# Reading the interface between a minibinder and uS8m

Our target was uS8m, a protein of the small mitochondrial ribosomal subunit, from the budding yeasts of the order Saccharomycetales.

Here is its sequence: MSLVNLGNVCAHLQNCSRARVGLTAIPYTKLHLNFAYNLYKNGFLSSLQRGSTKGPDITPVEVTPDNISTRKLWLGLKYRENKPVISSCRLISKPSLKINLDPHDMRKLCSGNSVRLVKPLAPGELILVRCGNEIMDINDAIAKKLGGELLCRIR

The site combined a helical face, a neighbouring strand and a long loop. Against it we had a minibinder of 68 residues.

The starting sequence was: GPLIFFTVKDEPNEKIYLGMFFDERKGTYDINIIVVKNGEVRLYPYKTDIKEMDDAFKALVELLDMFD

The binder's first strand paired with the target's backbone at Arg50, while its helix lay against target Leu33, Tyr37 and Tyr40. Every structure and binding outcome here was computed, and none was measured. At each step, a script made one or more replacements in the best design so far, which I'll call the baseline.

## The paired strand and the helix ends

We began with F5R, which boosted predicted binding. In the binder's first strand, Phe5 had rested against target Gln49 and Thr59. Arginine kept the backbone pairing and, in a shifted pose, hydrogen-bonded to Gln49, suggesting that a polar side chain suited this polar spot. This became the baseline.

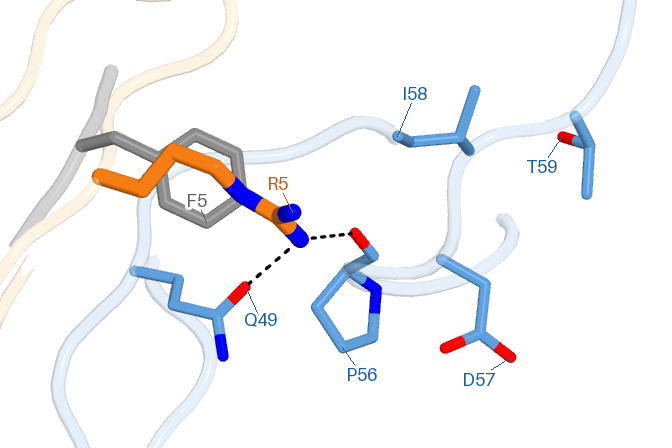
F5R is shown with the old side chain in gray, the new one in orange, and target residues including Gln49, Asp57 and Thr59 in blue. Dashes in these pictures mark polar contacts in a single prediction; the description keeps to bonds found in a majority of the models.

The complex bearing D68N was predicted to be far looser than the baseline's. Asp68, at the binder's tail, had formed a salt bridge with target Arg50. With asparagine, similar in size but neutral, the binder could not be placed reliably, so the charge probably mattered.

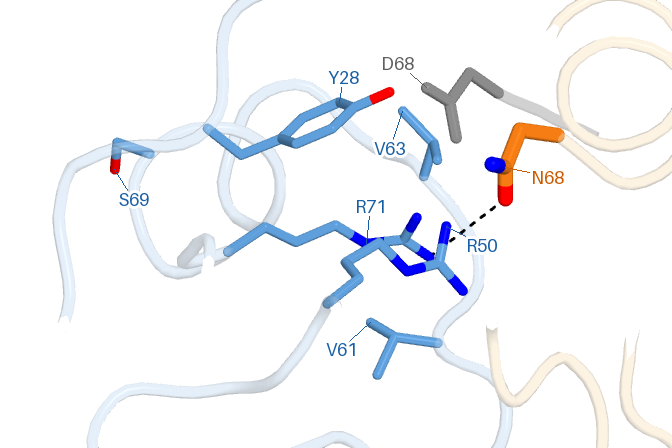
D68N is shown near target Tyr28, Arg50 and Arg71.

After N32Y/K47R/M53L, the binder was expected to bind more loosely. Its positions 32 and 47 had no lasting contact with the target. In its helix, Met53 had touched target Tyr37 and Tyr40, whereas leucine traded Tyr40 for Lys41 and lost a backbone hydrogen bond to Tyr37. That may explain the decline, although M53L was never tried alone.

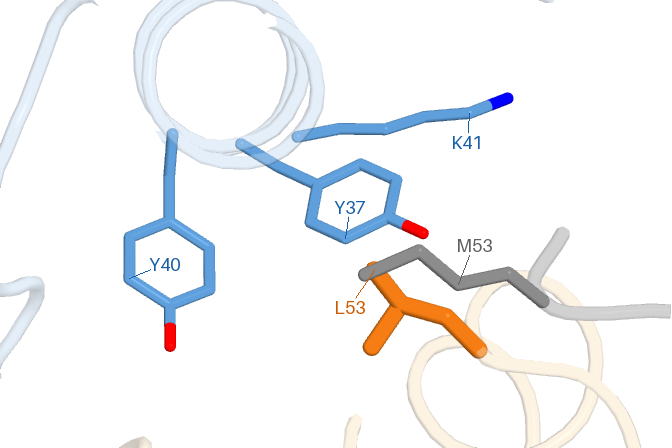
M53L appears beside target Tyr37, Tyr40 and Lys41.

Variant R5N/F6Q/T7D was modelled as a severely compromised binder. Along its first strand, position 5 lost the hydrogen bond to target Gln49, position 6 left target Leu33, and position 7 no longer paired backbone to backbone with target Arg50. The pose moved too, and no single replacement could be blamed.

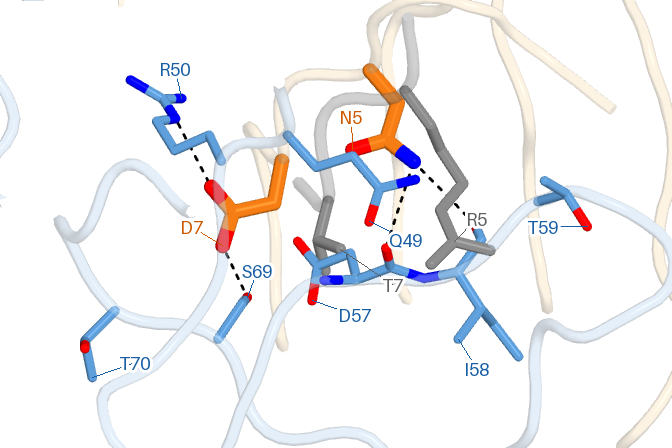
T7D and R5N appear with target Gln49, Arg50 and Ser69.

In this binder, L3I/I4V/D54E sharply reduced predicted binding. Binder Leu3 had only grazed target Tyr40 and Leu48, while Ile4 sat against both. Binder Asp54 had hydrogen-bonded to target Tyr37 and formed a salt bridge with Lys41. Each replacement looked conservative, yet together they left no dependable pose from which to read a cause.

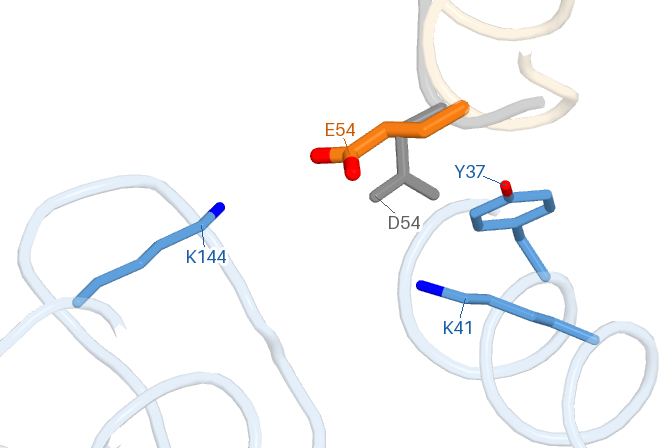
D54E is drawn with target Tyr37, Lys41 and Lys144.

With I4L/K15R/L64Y, the complex was computed to be much looser. Binder Leu4 kept its predecessor's partners, and position 15 still had none. In the binder's helix, Tyr64 gave up target Tyr28 and hydrogen-bonded to target Arg50. The pose shifted and binder Asp68 lost its salt bridge, perhaps because the tyrosine competed for the same arginine.

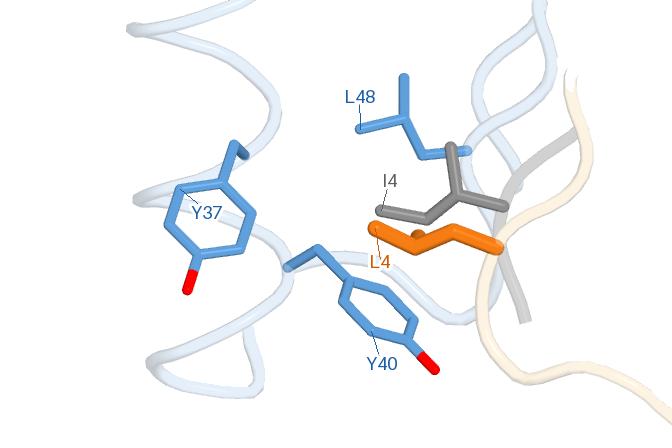
I4L is shown among target Tyr37, Tyr40 and Leu48.

After I4F, the binder was predicted to bind tighter. Like isoleucine, phenylalanine touched target Tyr40 and Leu48, but it also reached Tyr37. The larger ring plausibly filled this hydrophobic patch better, even though binder Met53 lost its backbone hydrogen bond to that tyrosine. I4F joined F5R in the baseline.

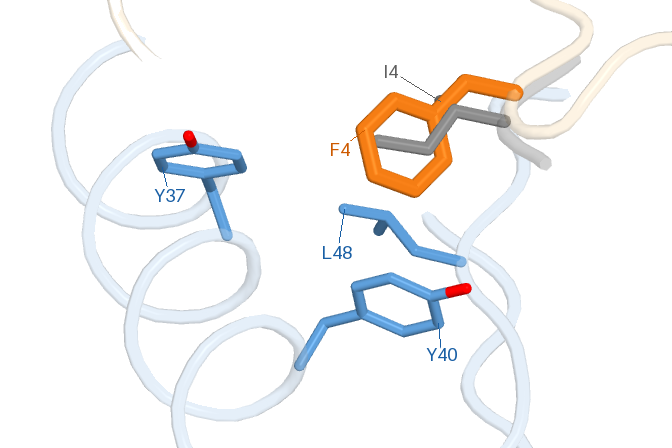
I4F is shown among target Tyr37, Tyr40 and Leu48.

## Along the target's long loop

Variant T7L/L43K behaved as an improved binder in the prediction and was carried forward. Binder Leu7 kept the strand pairing and gave up threonine's side-chain hydrogen bond to the backbone of target Arg50, but gained contact with target Arg71. Binder position 43 had no steady partner before or after. The added packing may have helped, though neither replacement was isolated.

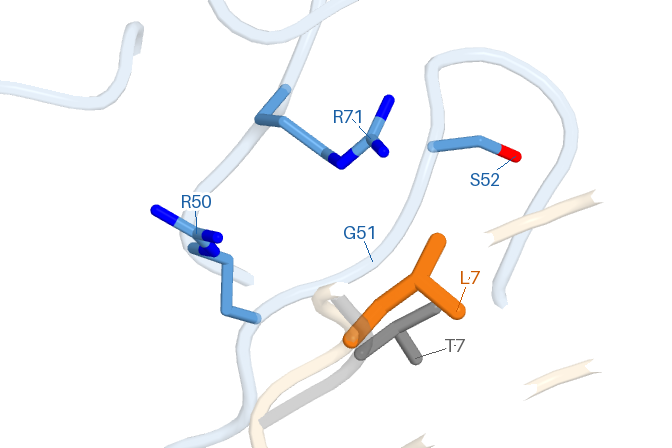
T7L appears beside target Arg50, Gly51, Ser52 and Arg71.

Next, L7T/K9L/V41E boosted predicted binding and gave us a new baseline. The restored binder Thr7 regained its bond to the backbone of target Arg50 and engaged target Thr70. Binder Leu9 only brushed Thr70, and Glu41 found no regular partner. Meanwhile, the binder's unchanged Asp10 gained hydrogen bonds to target Thr59 and contact with Ile68. The benefit may have come from better seating against the loop, so we cannot say that threonine itself beat leucine.

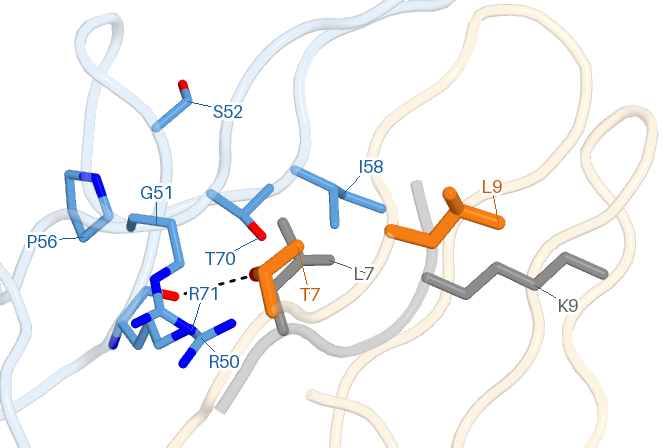
L7T and K9L appear with target Arg50, Ile58, Thr70 and Arg71.

The complex bearing T7E/D68Q was expected to be far looser. Binder Glu7 formed a salt bridge with target Arg71, but the neutral Gln68 lost the tail's bridges to both Arg50 and Arg71. The binder shifted, and its Asp10 lost its bonds to target Thr59. As with D68N, removing the acidic side chain from the tail was a plausible cause.

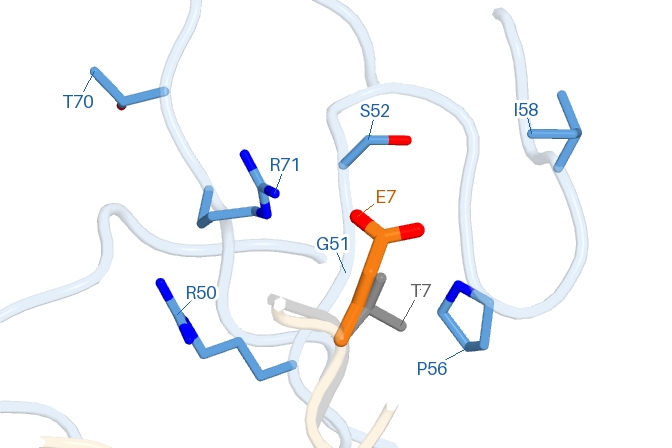
T7E is drawn with target Arg50, Gly51, Thr70 and Arg71.

After K15L, the binder was predicted to bind more loosely. By now Lys15, in its second strand, lay against target Ile58 and hydrogen-bonded to Thr64 and the backbone of Thr59. Leucine's side chain could donate no such bonds and fell out of contact. Binder Asp10 also lost its bonds to Thr59, suggesting that the two residues had held the loop jointly.

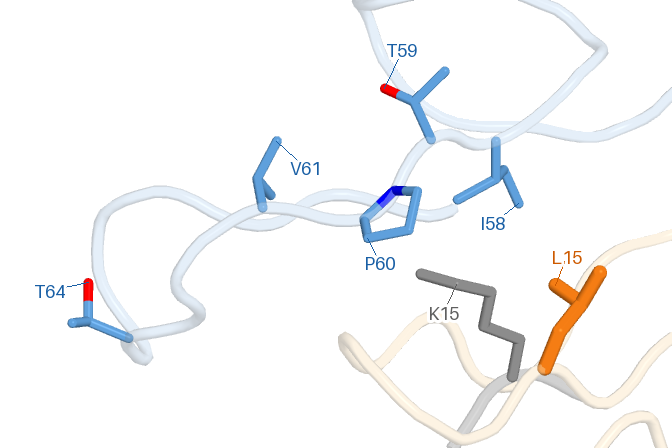
K15L is shown near target Ile58, Thr59 and Thr64.

## The helical face around target Leu33 and Tyr37

Variant D54W was predicted to be a badly compromised binder. The small aspartate in its helix had bonded to target Tyr37 and paired with the positive Lys41. Tryptophan removed the charge and added considerable bulk, and either could explain why no reliable arrangement emerged.

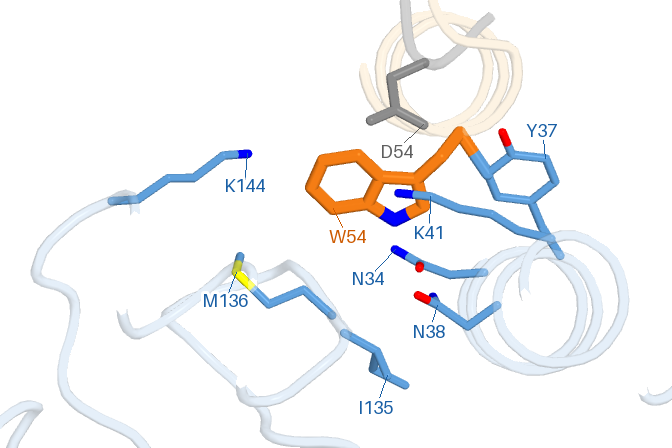
D54W appears among target Asn34, Tyr37, Asn38 and Lys41.

In this binder, F6I greatly reduced predicted binding. Its Phe6 had reached from the first strand to target Leu33, Gln49 and Arg50. Isoleucine retained only Arg50, the pose moved, and binder Arg5 lost a salt bridge it had acquired with target Asp57. A shorter side chain, branched near the backbone, apparently could not span the gap to the target's helix.

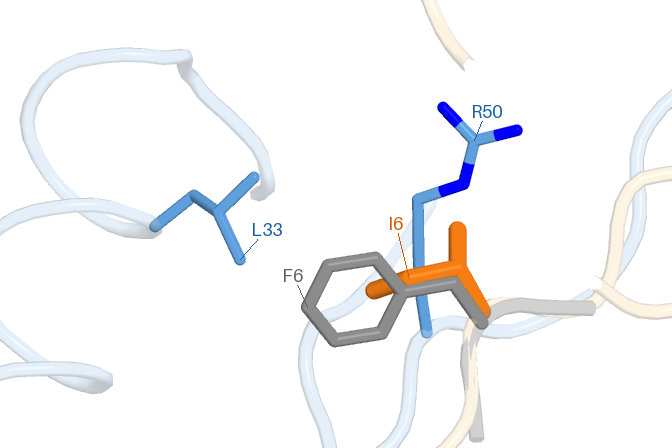
F6I is shown with target Leu33 and Arg50, the old binder overlaid on the new pose.

With R5K/F6L, the complex was modelled as looser than the baseline's. Binder Lys5 lacked the bridge to target Asp57, while Leu6 kept target Leu33 and Arg50 but lost Gln49. The binder's Asp10 and Lys15 also shed loop contacts. Keeping Leu33 may be why this setback was milder than that of F6I.

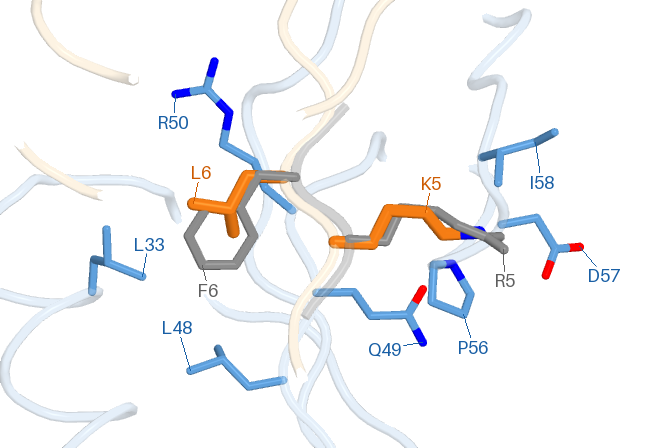
R5K and F6L appear with target Leu33, Gln49, Arg50 and Asp57.

After F57W, the binder was expected to bind much more loosely. Phe57, in its helix, had nestled against target Leu33 and Tyr37. Tryptophan kept both, reached target Leu48 and hydrogen-bonded to Asn34, so the local contacts did not explain the result. Its bulk may have disturbed the fit elsewhere, since binder Thr7 left target Thr70 and binder Asp10 lost a bond to target Thr59.

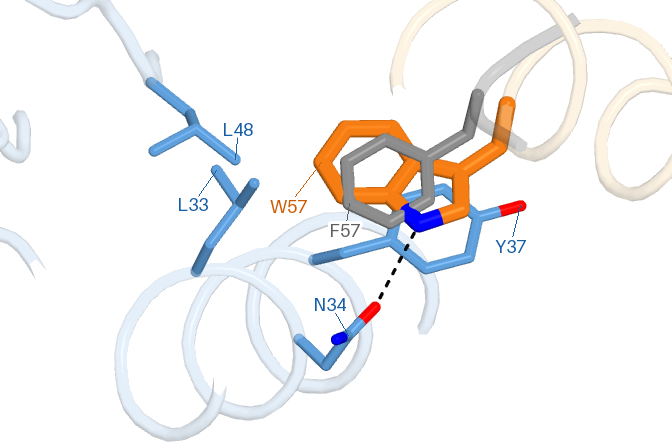
F57W is drawn with target Leu33, Asn34, Tyr37 and Leu48.

Variant F57E was modelled as a severely compromised binder, with no trustworthy placement on the target. Glutamate would have put a charge where the ring had covered target Leu33 and Tyr37, and burying an unpaired charge is generally costly.

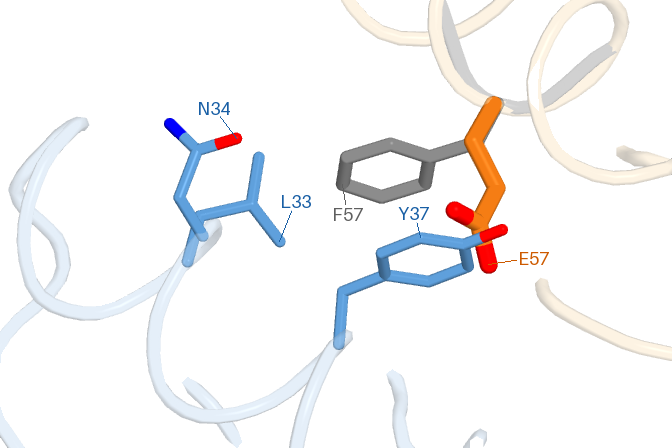
F57E is overlaid on the earlier design's pose, beside target Leu33, Asn34 and Tyr37.

The combination P12I/F57V/D68E sharply reduced predicted binding and left the pose uncertain. Binder Pro12, in a loop, had touched target Thr64, binder Phe57 had covered the helical face, and binder Asp68 had bridged target Arg50 and Arg71. Losing the ring was a reasonable suspect, though the other replacements could have contributed.

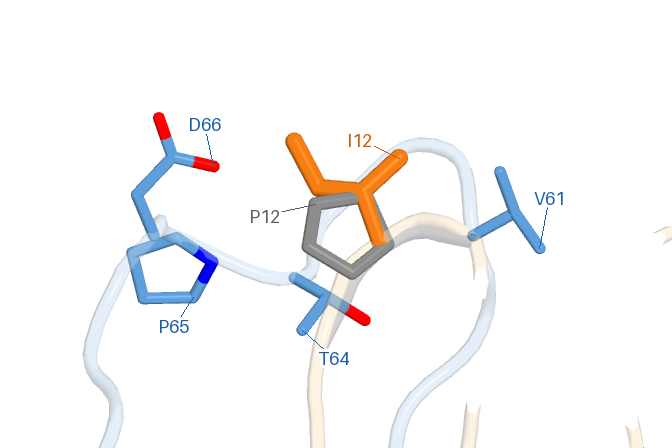
P12I is overlaid on the earlier design's pose, near target Val61, Thr64, Pro65 and Asp66.

With F57I alone, the complex was computed to be far looser, and again no convincing pose emerged. Isoleucine kept the position hydrophobic, so target Leu33 and Tyr37 seemed to need the reach and flat face of a ring as well.

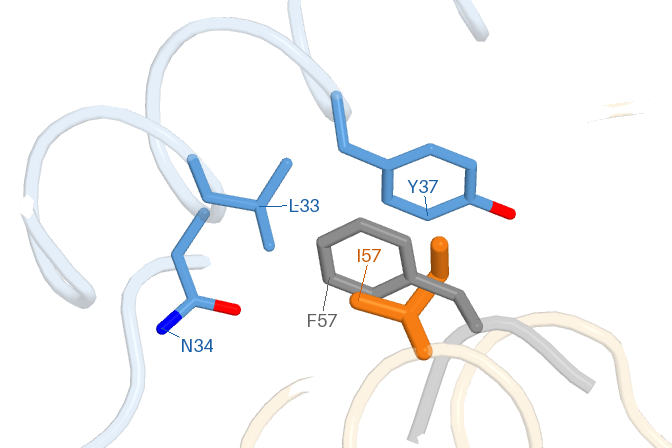
F57I appears beside target Leu33, Asn34 and Tyr37.

After T7Q/D10L/F57Y, the binder was predicted to bind about as before, and the baseline stayed. Its Tyr57 preserved the ring's contacts and hydrogen-bonded to target Asn34. Binder Gln7 kept the strand pairing but left target Thr70, while binder Leu10 gave up bonds to target Thr59 and lay against Ile58 and Val63. Binder Lys15 switched to a salt bridge with target Asp57. Gains and losses may have cancelled.

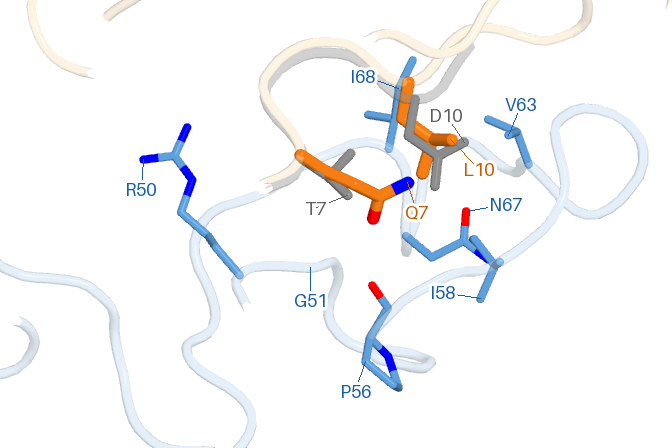
D10L and T7Q are shown with target Arg50, Gly51, Ile58 and Val63.

## The interface as a whole

The best design was the baseline set by L7T/K9L/V41E. It differed from the start by I4F/F5R/K9L/V41E/L43K and was predicted to bind far better, with a confidently modelled interface.

Its sequence was: GPLFRFTVLDEPNEKIYLGMFFDERKGTYDINIIVVKNGEERKYPYKTDIKEMDDAFKALVELLDMFD

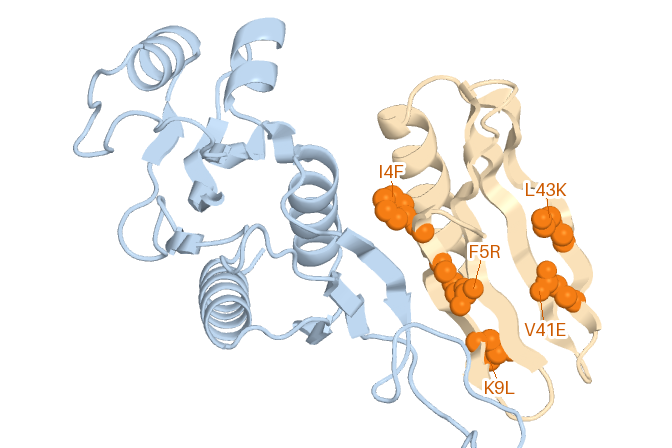
The whole final complex shows the target in pale blue and the binder in pale orange, with side chains that differ from the start as orange spheres.

So what did this target want? The predictions favored a binder strand paired with target Arg50 through positions 5 and 7, with arginine at 5 and some latitude at 7. They favored phenylalanines at binder positions 4, 6 and 57, together covering target Leu33, Tyr37, Tyr40 and Leu48. Tyrosine at 57 appeared tolerable, though it was seen only alongside other replacements.

Around that core, they favored binder Met53 against the target's tyrosines, binder Asp54 facing target Tyr37 and Lys41, and binder Asp68 facing target Arg50 and Arg71. The binder's Lys15, with its apparently more replaceable Asp10, supplied hydrogen bonds to the long loop. The changes to avoid, by these predictions, were removing the charge at binder positions 15, 54 or 68, giving up the ring at 6 or 57, and enlarging 57 to tryptophan.